Nanobody designs against a DUF6471 domain-containing protein from Alteromonadaceae

Target sequence: MDPQESINNRIALEPYKLAVKRYIRAMMMLKGVKYEDLSDALASRGIVIKAGNLRSKINKGMIATDLFIALIEILDVQQTAMVDILKLLDQSSENS

Starting nanobody, numbered sequentially along the chain: EVQLVESGGGLVQAGGSLRLSCVASGIDIGDSFLAWYRQPPGNERDWVATIRGETTNYADSVKGRFTVSRDNAKNTLYLQMNSLEPEDTATYYCWDLFHNIWGQGTLVTVSS

Co-folded model of the target and the binder:
Amino acid sequence: MDPQESINNRIALEPYKLAVKRYIRAMMMLKGVKYEDLSDALASRGIVIKAGNLRSKINKGMIATDLFIALIEILDVQQTAMVDILKLLDQSSENS
Amino acid sequence: EVQLVESGGGLVQAGGSLRLSCVASGIDIGDSFLAWYRQPPGNERDWVATIRGETTNYADSVKGRFTVSRDNAKNTLYLQMNSLEPEDTATYYCWDLFHNIWGQGTLVTVSS
């Protein structure tokens, strides 16, 4: 991959990372869910991630798709998640 | 254009009640992700309550005393504040997550 293409991709994907980050944190606030609660719920599913590491992944918007799906299920927001994330992304685009 | 306008603030004695309103324009409040924040004098904004669809949640300091609700017909978000305490003194703001828009705020002063 051309190094400039890699840099361009990271820039272009930043709004997507921000939308995911903002959405997960907003759902945690809405549902009263702390990082420790997410870590415990993941552990009950056989997924071991310390709360501090999970906080870091979410704050950077660097969540693998499989982990993201697990978090959406734990937060019980699967019915609305994609719509809300796309709304966040659209508003980011309008504001930029 | 999305706008949020708070009202209903004022002076109230401890133990009293107030209902704040946040009138929205440019959005359908029934399809919005909304929150109340407050900024005590000389401090940063603190989260108070959030509502999305039928789901609500509250900061520990206000649980059981404050209730967030909305009236879709009036396109208005409400914050019912009961059993008010002096530490509830703050400027209260409504916020729309999807548009990242804040209202101008409404001042609540709770006297002892």
């Amino acid at each position: 991959m051309d190094p400039q293409e890699s840099i361009n991709n990271r820039i272009a994907l930043e709004p997507y990372k921000l939308a995911v980050k903002r959405y997960i944190r907003a759902m945690m606030m809405l549902k009263g869910v702390k990082y420790e609660d997410l870590s415990d719920a993941l552990a009950s599913r056989g997924i071991v991630i310390k709360a501090g590491n999970l906080r870091s992944k979410i704050n950077k918007g660097m969540i693998a798709t499989d982990l993201f799906i697990a978090l959406i299920e734990i937060l019980d927001v699967q019915q609305t998640a994609m719509v809300d994330i796309l709304k966040l992304l659209d508003q980011s685009s309008e504001n930029s | 254009e999305v706008q949020l306008v708070e009202s209903g603030g004022g002076l109230v004695q401890a133990g009293g009640s107030l209902r704040l309103s946040c009138v929205a324009s440019g959005i359908d409040i029934g399809d919005s992700f909304l929150a109340w924040y407050r900024q005590p004098p000389g401090n940063e904004r603190d989260w108070v309550a959030t509502i999305r669809g039928e789901t609500t949640n509250y900061a520990d300091s206000v649980k059981g005393r404050f209730t967030v609700s909305r009236d879709n017909a009036k396109n208005t978000l409400y914050l019912q504040m009961n059993s008010l305490e002096p530490e509830d003194t703050a400027t209260y703001y409504c916020w729309d997550l999807f548009h990242n828009i804040w209202g101008q705020g409404t001042l609540v002063t709770v006297s002892s």

All structures here are computed, and every gain, loss or lack of change in binding is a prediction rather than a measurement.

1. The mutant carrying F98L and H99F is predicted to bind far more weakly than the starting design. In the binder's CDR3, F98 lies against target D84, K87 and L88, and H99 against target Q91. The mutant has no reliable modelled placement, so its contacts cannot be read and neither edit can be singled out. The starting design remains the parent sequence.

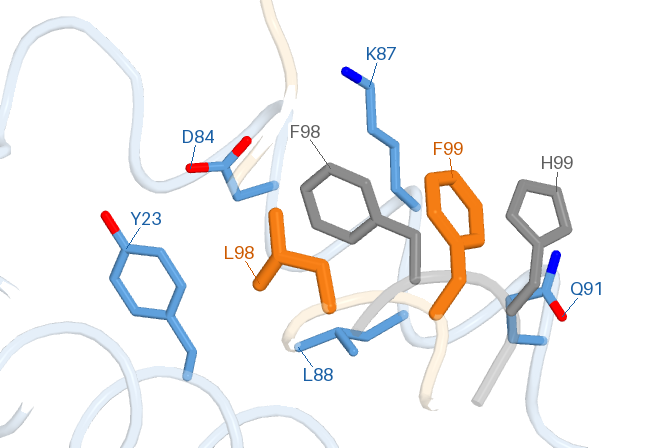
F98L and H99F near target Y23, D84, K87, L88 and Q91, with old side chains gray, new ones orange and target residues blue. The close-ups each come from a single predicted structure, whose polar contacts are dashed; the text goes by what most predictions agree on, which may be fewer bonds.

2. F98S alone ranks far worse and is dropped. Again no dependable complex emerges. Serine is too small and polar to cover target L88 and the side-chain carbons of D84 and K87, which suggests that the interface relies on the ring of F98.

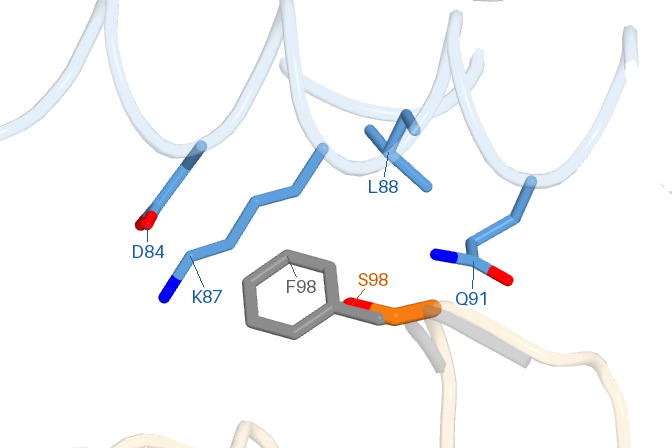
F98S, laid onto the earlier design's pose, with target D84, K87, L88 and Q91.

3. L97F is predicted to be beneficial and enters the parent sequence. In CDR3, L97 touches target A26 and L88 and makes a backbone hydrogen bond to target R22. Phenylalanine keeps these and also rests against R22, so the gain plausibly comes from a broader face meeting the arginine. The mutant improves despite losing the salt bridge from binder D31 to target K87.

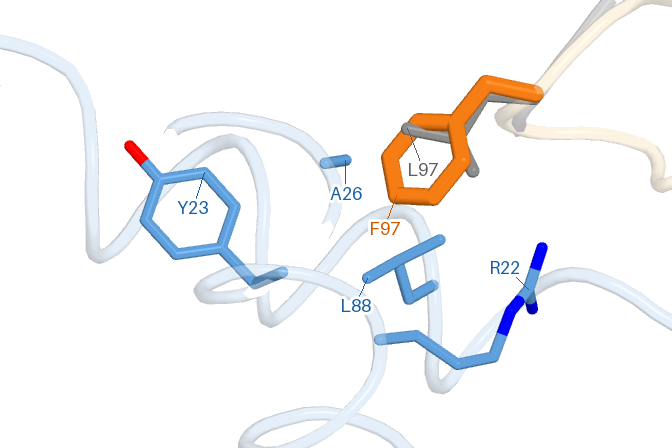
L97F with target R22, Y23, A26 and L88.

4. With T50V, the nanobody is predicted to bind more tightly, and the edit is kept. T50 in CDR2 touches target L30, while valine reaches both M29 and L30. Replacing a hydroxyl with a methyl preserves the shape and probably suits these two nonpolar neighbours better.

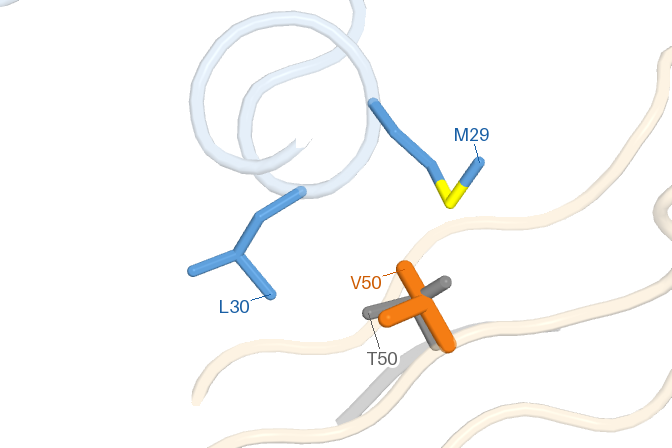
T50V with target M29 and L30.

5. V50L ranks worse, so valine stays. Leucine meets the same target residues, M29 and L30, and binder N57 gains a contact with L30. The contacts do not explain the decline, though leucine branches farther from the backbone and may fit less comfortably.

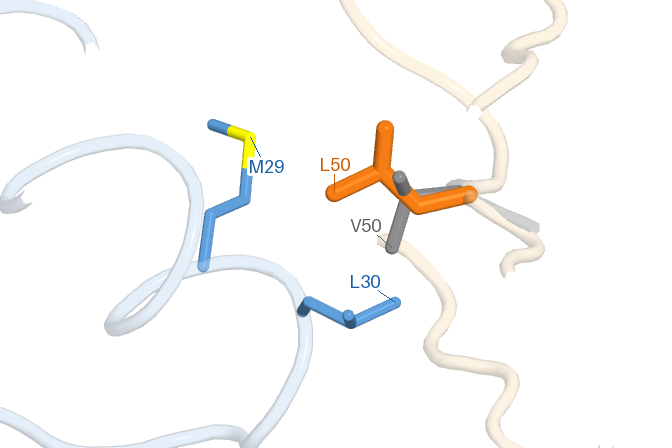
V50L with target M29 and L30.

6. Together, N57R and N100R are predicted to be deleterious, and neither is kept. In CDR2, R57 preserves the asparagine's hydrogen bond to the backbone of target M29 and adds contact with target G32. In CDR3, N100 only grazes target R22, whereas R100 presses against it, bringing positive charges together. Binder F97 loses its hydrogen bond and side-chain contact with R22 and takes up contact with M29, which binder V50 loses. Binder D31 regains its salt bridge to target K87, but binder R52 also comes near that like-charged lysine. Repulsion at R22 is a plausible cause, although neither edit is tested alone.

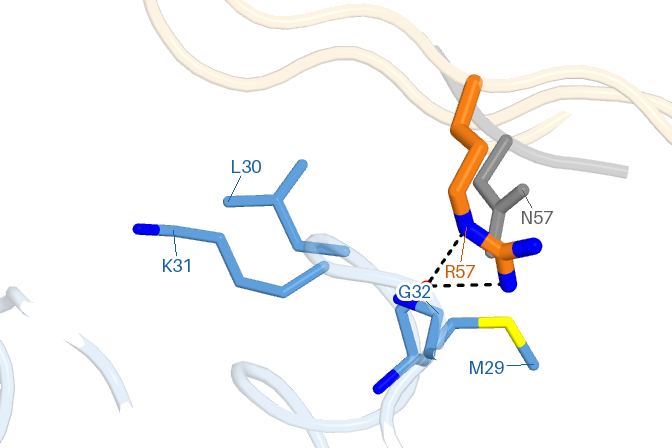
N57R with target M29, L30, K31 and G32.

7. The mutant combining D31F and F98Y is predicted to bind far more weakly and is discarded. In the parent sequence, CDR1 residue D31 only brushes target K87, while F98 covers target D84, K87 and L88. The mutant cannot be placed with confidence. Tyrosine's hydroxyl may be hard to accommodate, but the new ring at binder position 31 could also be responsible.

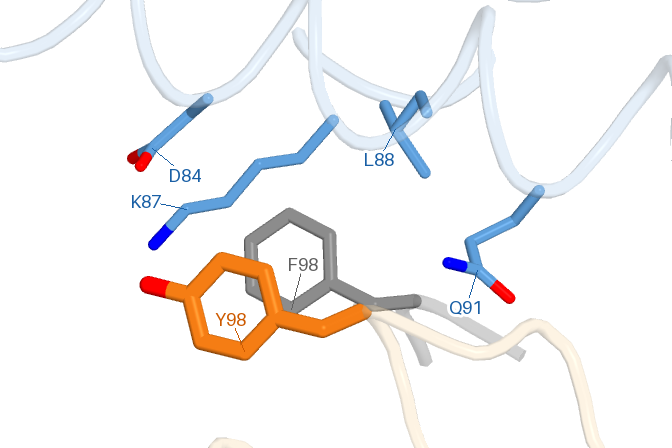
F98Y with target D84, K87, L88 and Q91.

8. V50I is predicted to be neutral, and the parent sequence retains valine. Isoleucine touches target M29 and L30 just as valine does. Taken with T50V and V50L, this suggests a preference for a side chain that is both nonpolar and branched at the beta carbon.

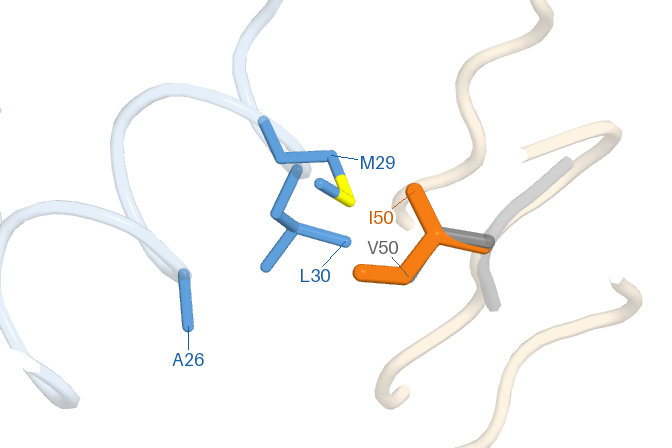
V50I with target A26, M29 and L30.

9. Pairing N57L with F98N gives a mutant that ranks far worse and is set aside. No trustworthy binding arrangement is found. Leucine lacks the amide with which N57 can bond to the backbone of target M29, and asparagine puts a small polar group where F98 meets target D84, K87 and L88. Either could account for the result.

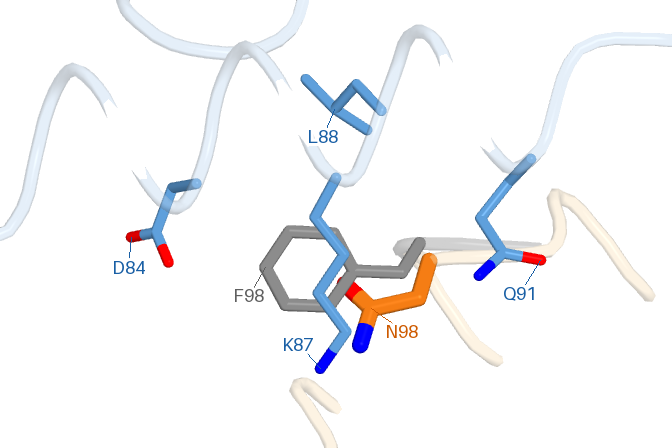
F98N, laid onto the earlier design's pose, with target D84, K87, L88 and Q91.

10. F97H is predicted to weaken binding, so phenylalanine stays. Histidine keeps the backbone hydrogen bond to target R22 and the contacts with R22, A26 and L88. Binder D31 gains a salt bridge and a backbone hydrogen bond to target K87, while binder R52 comes close to the same positive charge. The contacts alone do not settle the cause, but a smaller, more polar ring is probably a poorer partner for A26 and L88.

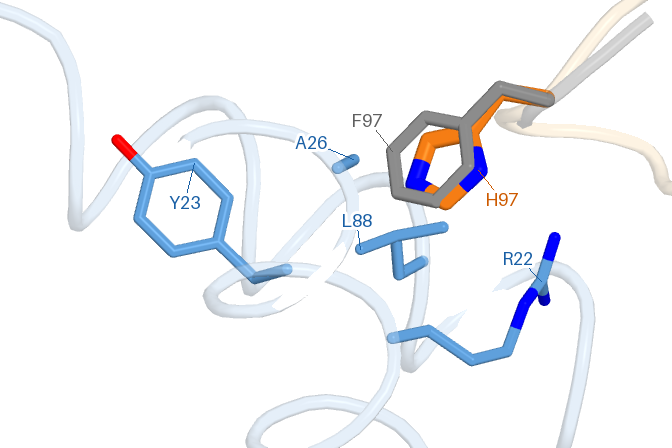
F97H with target R22, Y23, A26 and L88.

11. The F98M mutant ranks worse and is not kept. Methionine still reaches target D84, K87 and L88, so no lost contact explains the result. Its nonpolar bulk may be why it fares less badly than serine, while a flexible chain may cover this surface less well than a flat ring.

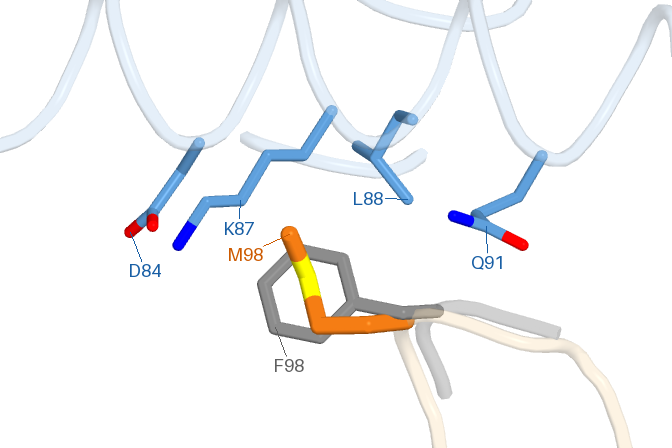
F98M with target D84, K87, L88 and Q91.

12. W95Q is predicted to be deleterious, and tryptophan is retained. W95, at the start of CDR3, has only a glancing contact with target R22, and glutamine has no persistent contact at all. So small a change at the interface hardly explains the outcome; the tryptophan may instead support the loop that carries F97 and F98.

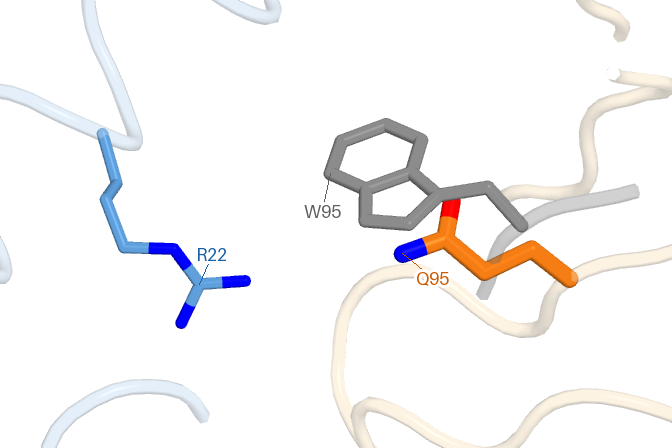
W95Q with target R22.

13. A mutant with F33L and H99Y is predicted to bind more tightly and becomes the parent sequence. In CDR1, F33 touches target A26 and M27, whereas leucine meets target L30, another nonpolar partner. In CDR3, H99 lies against target Q91 and hydrogen-bonds to it. Tyrosine gives up that bond, stays against Q91 and gains a backbone hydrogen bond with target N95. Either change could help, and the credit cannot be divided.

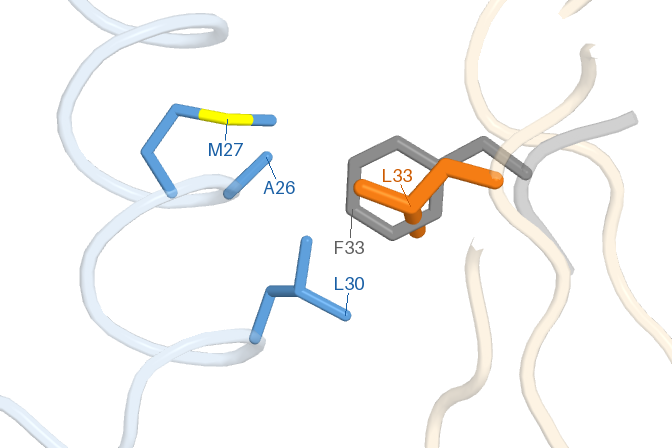
F33L with target A26, M27 and L30.

14. F98M, made in this new parent sequence, ranks worse and is dropped. Methionine keeps the contacts with target D84 and L88 but this time loses K87. The same outcome in two backgrounds supports the inference that phenylalanine's broad ring suits this patch.

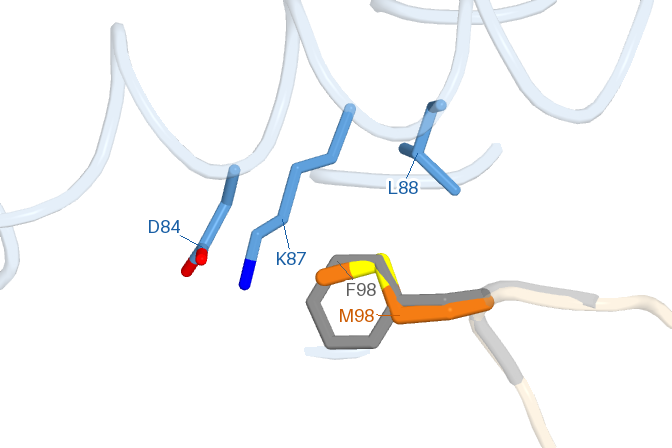
F98M with target D84, K87 and L88.

15. Predicted binding is far weaker with N57I, and asparagine stays. Isoleucine touches target M29 and L30 but cannot make the hydrogen bond to the M29 backbone. Binder L33 and V50 both lose contact with L30 as well. This single edit suggests that the polar link helps seat the neighbouring nonpolar side chains, a role that added hydrophobic contact does not replace.

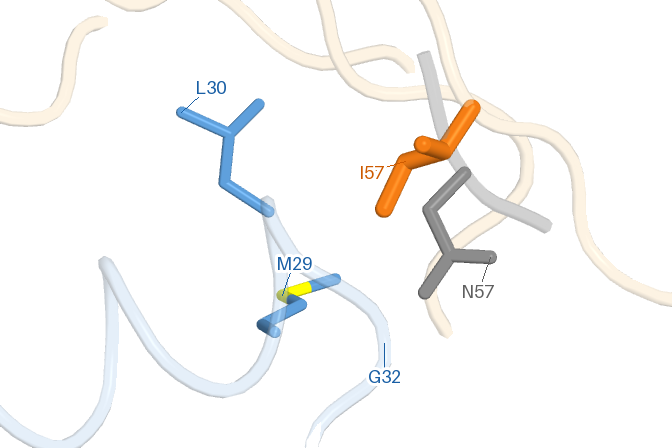
N57I with target M29, L30 and G32.

16. N100D is predicted to leave binding essentially unchanged and is not adopted. Both asparagine and aspartate rest against target R22 from CDR3. No salt bridge appears despite the opposite charges, which may be why the aspartate brings no benefit.

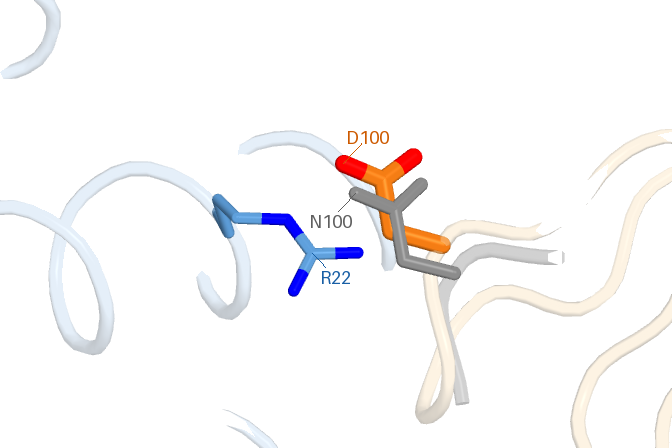
N100D with target R22.

The best design overall is mutant 13, which carries F33L, T50V, L97F and H99Y. It ranks far better than the starting design and has a confidently predicted interface.

Final sequence: EVQLVESGGGLVQAGGSLRLSCVASGIDIGDSLLAWYRQPPGNERDWVAVIRGETTNYADSVKGRFTVSRDNAKNTLYLQMNSLEPEDTATYYCWDFFYNIWGQGTLVTVSS

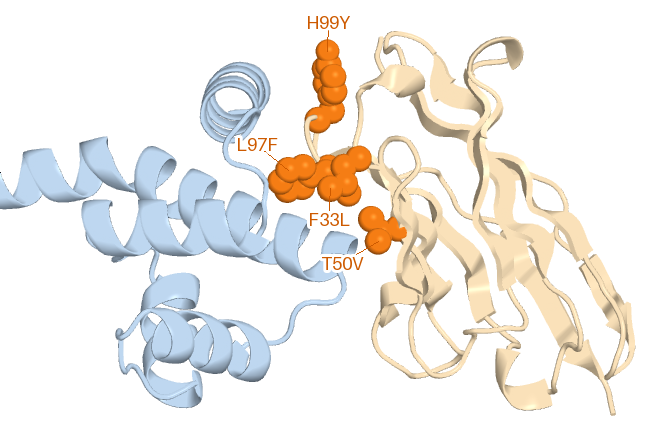
The final complex, with the target pale blue, the binder pale orange and side chains that differ from the start as orange spheres.

The predictions favor a binder that covers two largely helical patches of this target. One, formed by target R22, A26, D84, K87 and L88, takes phenylalanines at binder positions 97 and 98. F97 ranks above leucine and histidine, and every mutant that replaces F98 ranks worse, although only serine and methionine are tested alone. Beside them, binder Y99 reaches target Q91 and N95, but its benefit is seen only together with L33.

The other patch, target M29 and L30, favors a nonpolar, beta-branched residue at binder position 50, either valine or isoleucine, and asparagine at position 57 to bond with the M29 backbone. Binder L33, framework W47, T55 and R52 complete this contact, with R52 also forming a salt bridge to target D84; the last three are never varied.

The predictions argue against small or polar replacements for the two phenylalanines, leucine at binder position 50, isoleucine at 57 and the exchange of binder W95 for glutamine. Binder position 100 accepts asparagine or aspartate, while arginine there is suspect beside target R22. The salt bridge from binder D31 to target K87 appears dispensable, and the mutants that restore it still rank worse.